Fitting a helical minibinder to a ribonuclease 3 domain

The chemical problem at this site is to cover a mixed surface, where tyrosine, histidines and aliphatic side chains lie beside glutamates, without stranding a polar group away from water. The target is the double-stranded RNA-binding domain of ribonuclease 3 from Nitratiruptor sp., and the binder is a 92-residue helical miniprotein.

Target: DFKTALQEFTQAHYGITPTYKLLGSSGPDHKKEFEVAVLLHEETISTAKGRSKKAAQQEAAKEALKILKA

Starting binder: MSKRSLRRVARRIKRQFRRLKRIAKRLKKQAKDPRIKRRIKRVIRKITQLQKELAEAEKKHLSAKILKKFQNYANLYEVLVKRNRKRVKASQ

Predicted starting complex, target first:
Amino acid sequence: DFKTALQEFTQAHYGITPTYKLLGSSGPDHKKEFEVAVLLHEETISTAKGRSKKAAQQEAAKEALKILKA
Amino acid sequence: MSKRSLRRVARRIKRQFRRLKRIAKRLKKQAKDPRIKRRIKRVIRKITQLQKELAEAEKKHLSAKILKKFQNYANLYEVLVKRNRKRVKASQ
Repeated sequence: DFKTALQEFTQAHYGITPTYKLLGSSGPDHKKEFEVAVLLHEETISTAKGRSKKAAQQEAAKEALKILKA
Repeated sequence: MSKRSLRRVARRIKRQFRRLKRIAKRLKKQAKDPRIKRRIKRVIRKITQLQKELAEAEKKHLSAKILKKFQNYANLYEVLVKRNRKRVKASQ
């Protein structure tokens, strides 16, 4: 679970809990796509898209971990 | 931690914030993409806010816990400034 892993990482390294912001949605109802940002201290770390808000959050958390661990 | 050790740690953190702010200001001048400029401008504002908060903490009460919090923020902004440097390079 990338959201959990990100929270653990950012708590351990920065003492911060990540937040998630919905940037928007698009597409027809049966193929809706959501875009979400991960933020630390009000700064966007990553964005990602997904078929649900939850899926987009997981993808954004995965990308954020790659960025913070690089 | 002694009062002298706390002051030494605070000075180190202040130097890190000053350096990061200098780099960010240079990146802002180099950036041509207005979206990237806005991101960097916000980072500069946040570093400035953190500098102010650290100065206020020094006036009131410093502890190892408080300094760890600021060190953690400085390390985060190191990552964010490096990321914006890559964005500027990639956009030009």

All structures and outcomes here are computed predictions, not measurements. Each variant is made from the best design so far, the incumbent, and compared with it.

We begin with Leu50Phe + Asn75His + Leu76Gln + Val79Ile. In the binder's second helix, Leu50 rests on target His41; in its third, Asn75 meets Tyr14, Leu76 covers Tyr14 and Leu40, and Val79 grazes Tyr14 and Leu68. The resulting complex is likely far looser than the incumbent's. No reliable docking emerges; polar glutamine on a hydrophobic patch is one suspect among four.

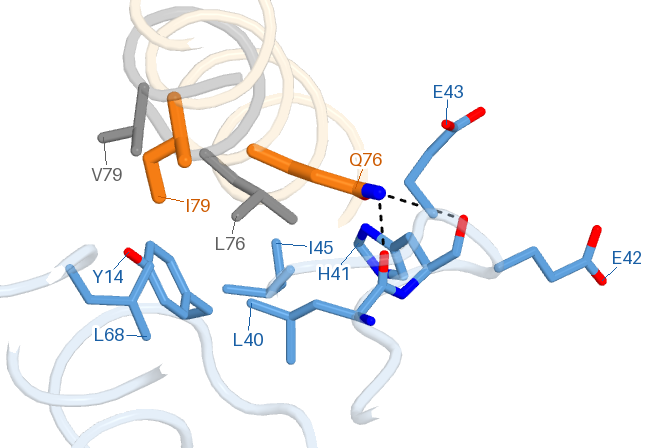
Leu76Gln and Val79Ile near Tyr14, Leu40 and Leu68, with old side chains gray, new ones orange and target residues blue. Each close-up shows one of several predicted models, with close polar atoms joined by dashes; the text counts only contacts that most of the models share.

Lys46Glu reverses a second-helix charge that pairs with target Glu42. Were the binder to take it on, the predicted result would be a loss of binding. Two carboxylates now sit close together, presumably repelling each other, and binder Tyr77 slips off Glu43.

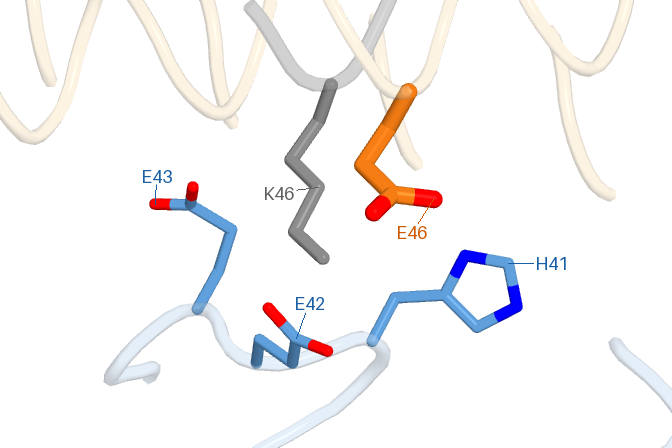
Lys46Glu beside target His41, Glu42 and Glu43.

Tyr77Leu replaces a third-helix ring that hydrogen-bonds to target His41 and lies against it and Glu43. Predicted binding trails the incumbent's. The placement becomes uncertain, perhaps because leucine has neither the reach nor the hydroxyl.

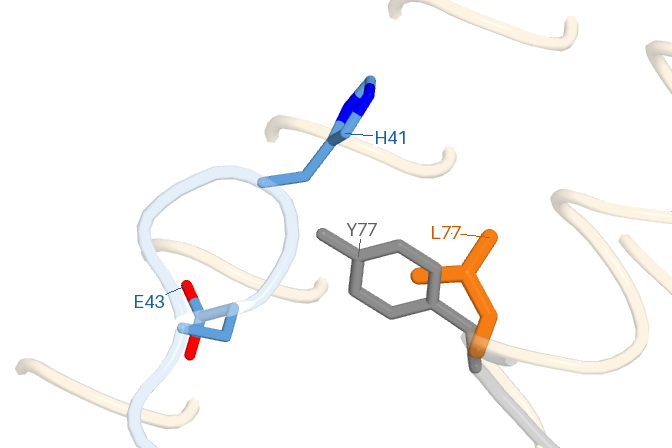
Tyr77Leu with target His41 and Glu43.

Leu76Phe enlarges the side chain over target Tyr14 and Leu40. The complex is likely tighter, and this variant becomes the incumbent. The ring keeps those partners and adds Ile16, His41 and Ile45, apparently filling a hollow that leucine only partly occupies, though binder Tyr77 leaves Glu43.

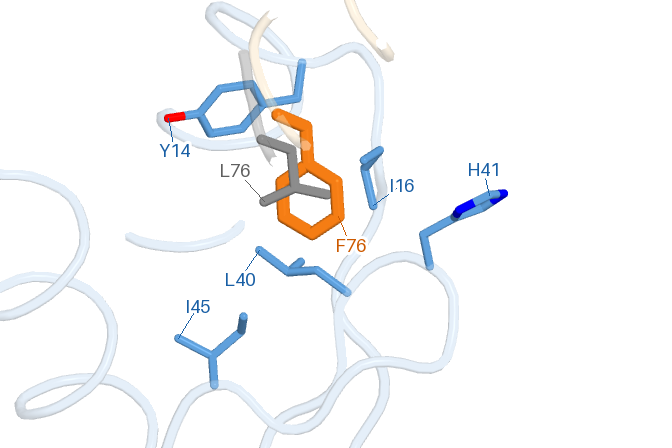
Leu76Phe among target Tyr14, Ile16, Leu40, His41 and Ile45.

Arg42Tyr + Lys46Arg + Phe76Tyr + Leu80Tyr alters that ring, the binder's salt bridges from Arg42 to Glu43 and Lys46 to Glu42, and Leu80, which leans on Glu43. With these, the expected result would be a large loss of binding. The model finds no convincing arrangement; crowding or the missing Arg42 charge could contribute.

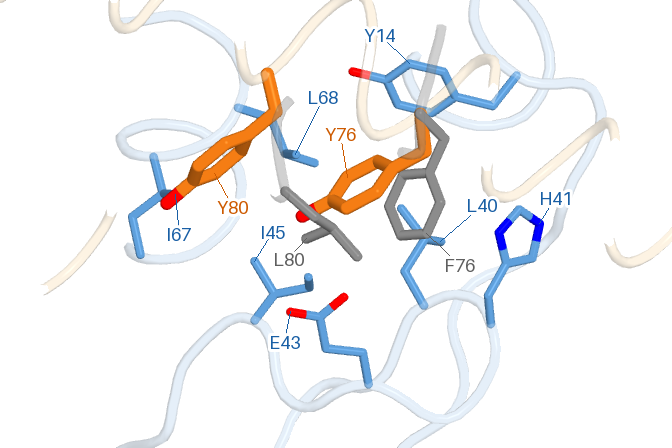
Phe76Tyr and Leu80Tyr near target Tyr14, Leu40, Glu43 and Ile45.

In Val43Ala + Tyr73Pro + Phe76Gln + Arg83Leu, the outgoing Val43 brushes target Glu43, Tyr73 covers Ile16 and His41, Phe76 fills the hollow, and Arg83 lies on Ile67. Computed binding falls far behind the incumbent's. Docking is unresolved. Proline may disturb the third helix and glutamine may suit the hollow poorly, but neither is tested alone.

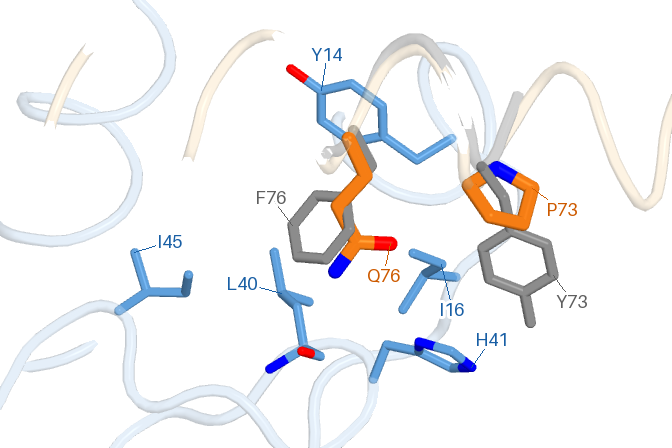
Phe76Gln and Tyr73Pro, laid onto the earlier design's pose, near target Tyr14, Ile16, Leu40 and His41.

Leu80Asn puts a small amide where the binder's leucine presses on target Glu43. The complex is likely much looser. Asparagine hardly reaches the glutamate, suggesting that nonpolar bulk matters here even beside a charged residue, whose methylenes offer a packing surface.

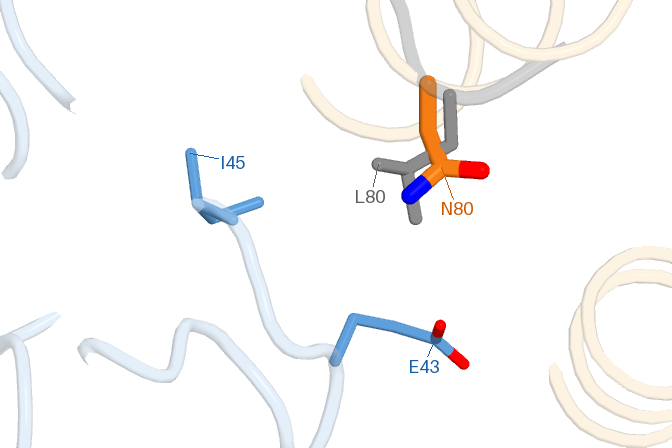
Leu80Asn with target Glu43 and Ile45.

Tyr77Phe removes only the hydroxyl from the binder ring that stacks against and hydrogen-bonds to target His41. The modelled result would be a loss of binding. The ring stays put, while binder Lys46 shifts toward the His41 backbone and Glu43. Those new contacts seem not to repay the lost bond.

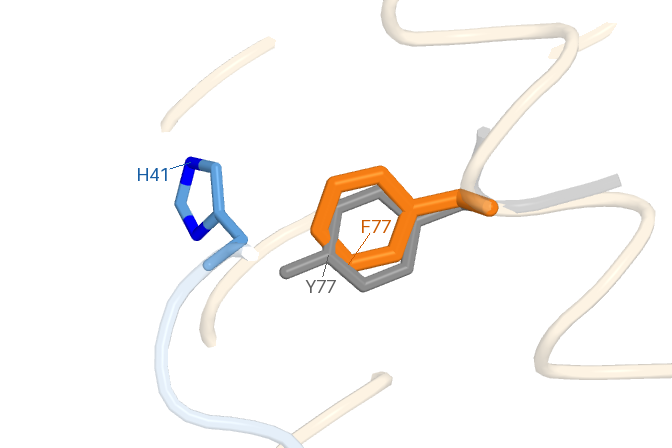
Tyr77Phe against target His41.

Ser5Asn changes a first-helix residue with no lasting target contact. Predicted binding resembles the incumbent's, so the mutation is not kept. Asparagine is equally uninvolved, although binder Asn72 now touches His13.

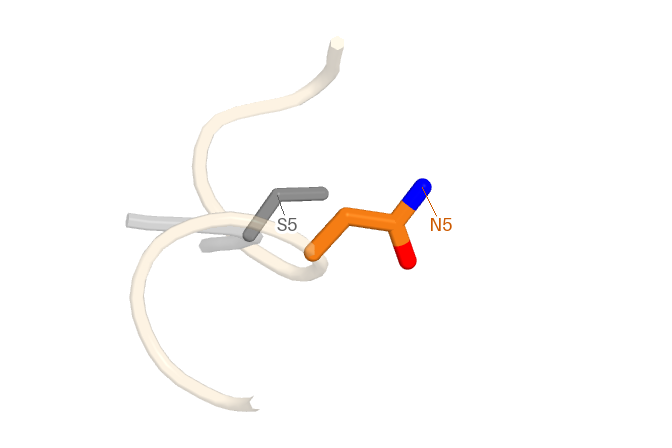
Ser5Asn, with no target residue close enough to draw.

Arg39Asn + Val43Thr + Tyr73Ser + Leu80Asn replaces light contacts with target Thr44 and Glu43, the ring over Ile16 and His41, and the leucine on Glu43. The complex is likely far looser. It has no well-defined geometry, and Leu80Asn, costly alone, may be explanation enough.

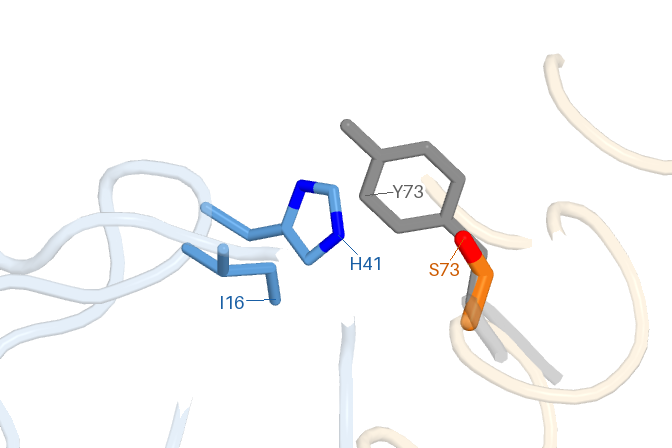
Tyr73Ser near target Ile16 and His41.

Asn72Gly deletes a third-helix side chain that sits against target Tyr14. The predicted result would be a large improvement in binding, and this becomes the incumbent. Glycine only skims His13 and Tyr14, so added contact at this position is not the explanation. Although glycine usually destabilizes helices, removing the amide may relieve crowding or spare it from desolvation.

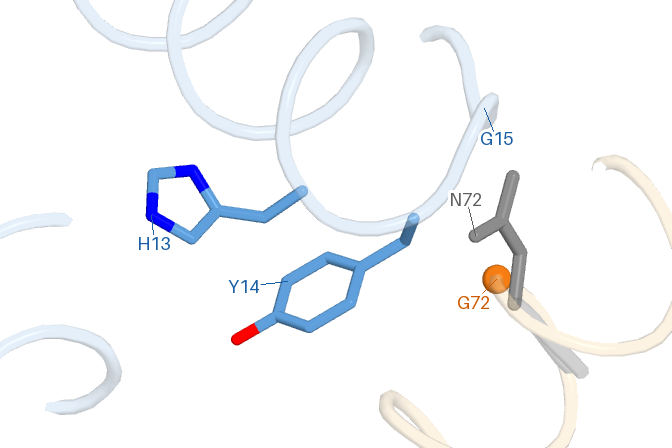
Asn72Gly beside target His13, Tyr14 and Gly15.

Tyr77Leu returns on this background, where the tyrosine still touches and hydrogen-bonds to target His41. Computed binding trails the incumbent's. Leucine makes no persistent contact, and binder Lys46 trades its Glu42 salt bridge for the His41 backbone. An aliphatic side chain seems a poor substitute.

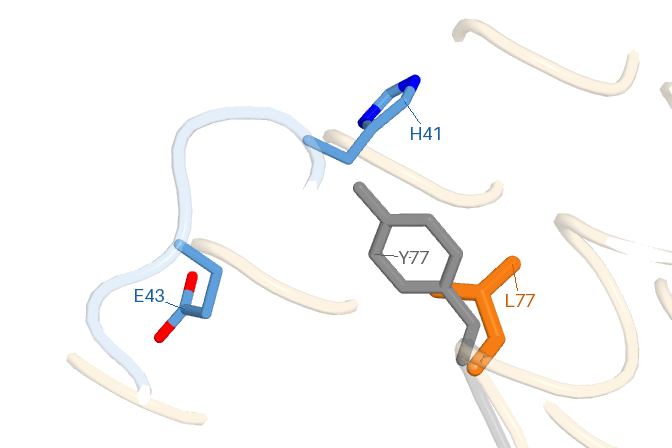
Tyr77Leu near target His41 and Glu43.

Lys82Arg exchanges bases at a third-helix position that does not engage the target. The complex is likely no different, and the incumbent stays. Arginine also remains free, while binder Arg83 gains a hydrogen bond to the Ile45 backbone without evident benefit.

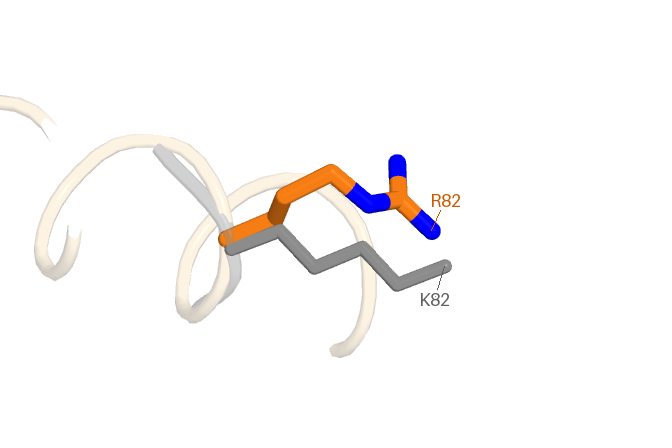
Lys82Arg, with no target residue within drawing range.

Lys86Ala trims another noncontacting lysine farther along that helix. The expected result would be essentially no change in binding, and it is not retained. Alanine touches no target residue either, so this charge appears dispensable.

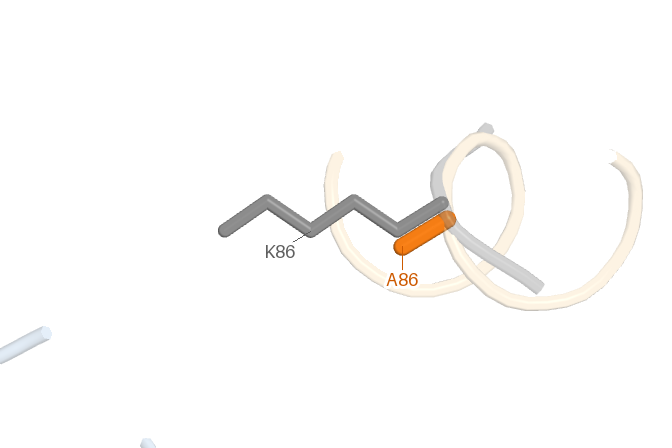
Lys86Ala, with no target residue near enough to show.

Val43Ile + Lys46Tyr + Tyr73Asp + Arg83Lys changes the valine near target Glu43, the salt bridge to Glu42, the ring on Ile16 and His41, and the arginine on Ile67. Predicted binding falls far short of the incumbent's. Ile43 and Lys83 preserve the old contacts, Tyr46 hydrogen-bonds to Glu42, and Asp73 bonds to His41 while Tyr77 ceases to. The new bonds may not offset the lost packing and charge pairing, but blame cannot be apportioned.

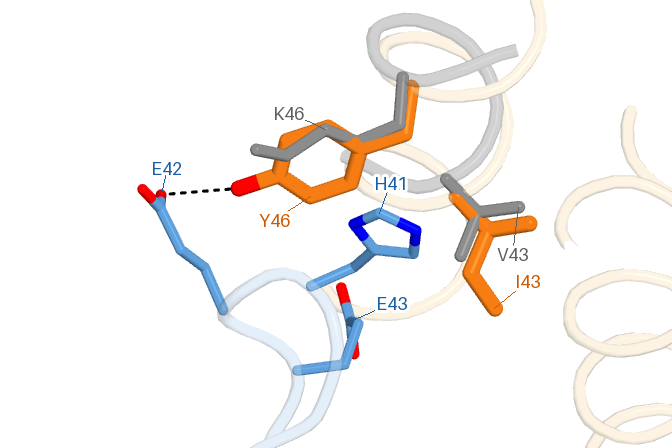
Lys46Tyr and Val43Ile near target His41, Glu42 and Glu43.

Phe76Asn replaces the binder ring now surrounded by target Tyr14, Ile16, Leu40, His41, Glu43 and Ile45. The complex is likely far looser. No dependable pose remains, which argues that a small polar group cannot anchor the binder in this hollow.

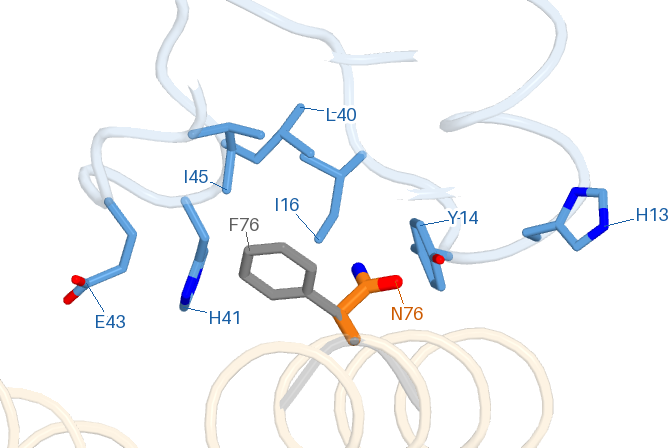
Phe76Asn, laid onto the earlier design's pose, among target Tyr14, Ile16, Leu40, His41 and Ile45.

Arg42Phe replaces a binder arginine that both lies along target Glu43 and pairs with its charge. The modelled result would be a loss of binding. Phenylalanine retains the packing but not the salt bridge, so the charge is probably what counts.

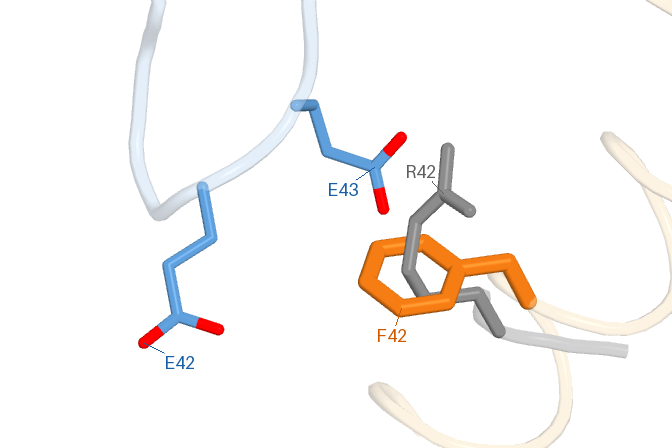
Arg42Phe beside target Glu42 and Glu43.

Arg83Met neutralizes the binder side chain resting on target Ile67. Computed binding resembles that of the incumbent, which stays. Methionine holds the same contact, implying that arginine's aliphatic stem does the work; binder Lys46 also picks up the His41 backbone.

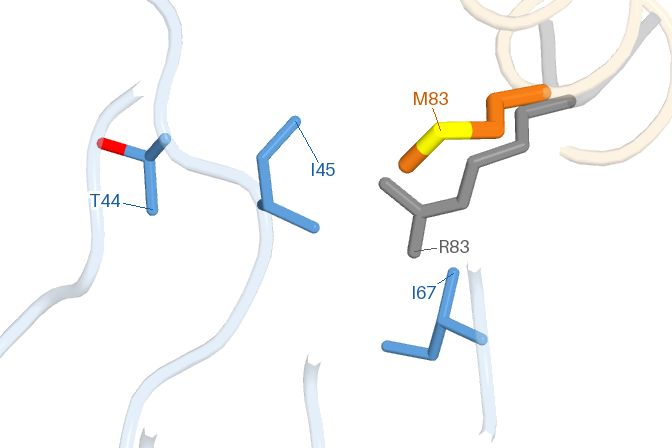
Arg83Met with target Thr44, Ile45 and Ile67.

Tyr73Glu + Val79Ala + Arg83Ile + Asn84Leu acts along the third helix, where Tyr73 covers target Ile16 and His41, Val79 meets Tyr14, Arg83 meets Ile67, and Asn84 has no regular partner. The complex is likely tighter, and all four mutations are kept. Glu73 touches and hydrogen-bonds to His41, Ile83 spans Ile45 and Ile67, Ala79 grazes Tyr14 and Leu68, and Leu84 stays clear. Binder Arg39 gains a salt bridge to Glu43 and Asn75 a bond to the His13 backbone, while the Lys46 salt bridge, the Tyr77 hydrogen bond and Phe76's contact with Ile45 disappear. Glu73 and Ile83 may take over those last two roles, but no single mutation can be credited.

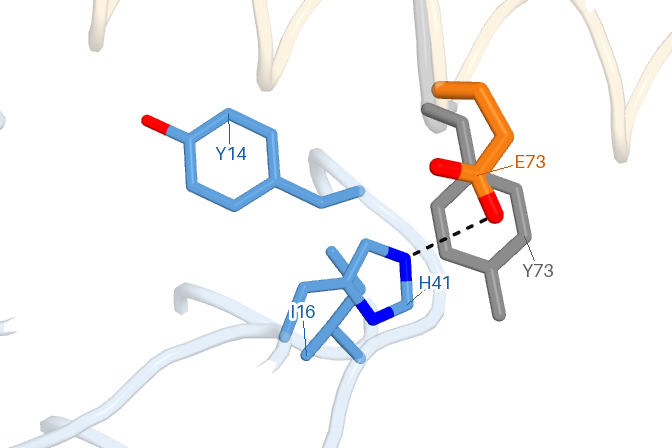
Tyr73Glu with target Tyr14, Ile16 and His41.

This is the best design overall, carrying Asn72Gly + Tyr73Glu + Leu76Phe + Val79Ala + Arg83Ile + Asn84Leu. Its interface is confidently modelled, and it is predicted to bind far better than the starting binder.

Final binder: MSKRSLRRVARRIKRQFRRLKRIAKRLKKQAKDPRIKRRIKRVIRKITQLQKELAEAEKKHLSAKILKKFQGEANFYEALVKILRKRVKASQ

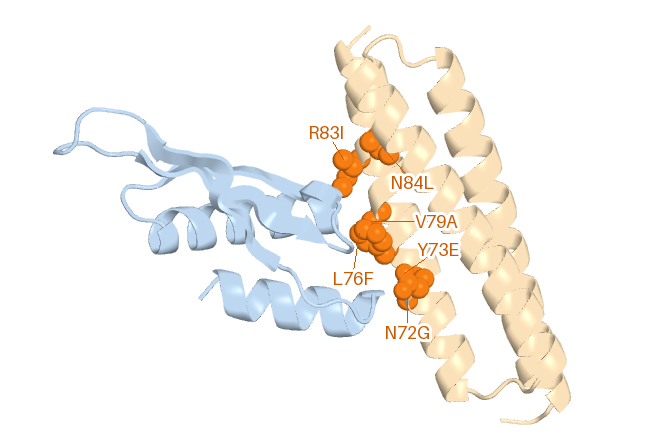
The final complex, target pale blue and binder pale orange, with side chains that differ from the start as orange spheres.

The predictions favor a binder whose third helix sets phenylalanine at 76 among target Tyr14, Ile16, Leu40 and His41, with glycine at 72 and Asn75 beside His13 and Tyr14. Leucine at 80 should cover Glu43, and position 83 should offer nonpolar surface to Ile67, with isoleucine also reaching Ile45. Target His41 appears to want tyrosine at 77 and a hydrogen bond, supplied by that tyrosine or, in the final combination, by Glu73. The second helix should present positive charge to the glutamates, notably Arg42, joined finally by Arg39, which also bonds to the Thr44 backbone. The predictions disfavor small polar residues at 76 or 80, leucine or phenylalanine at 77, an acid at 46 and loss of the charge at 42, while the changes tried at 5, 82 and 86 make little difference.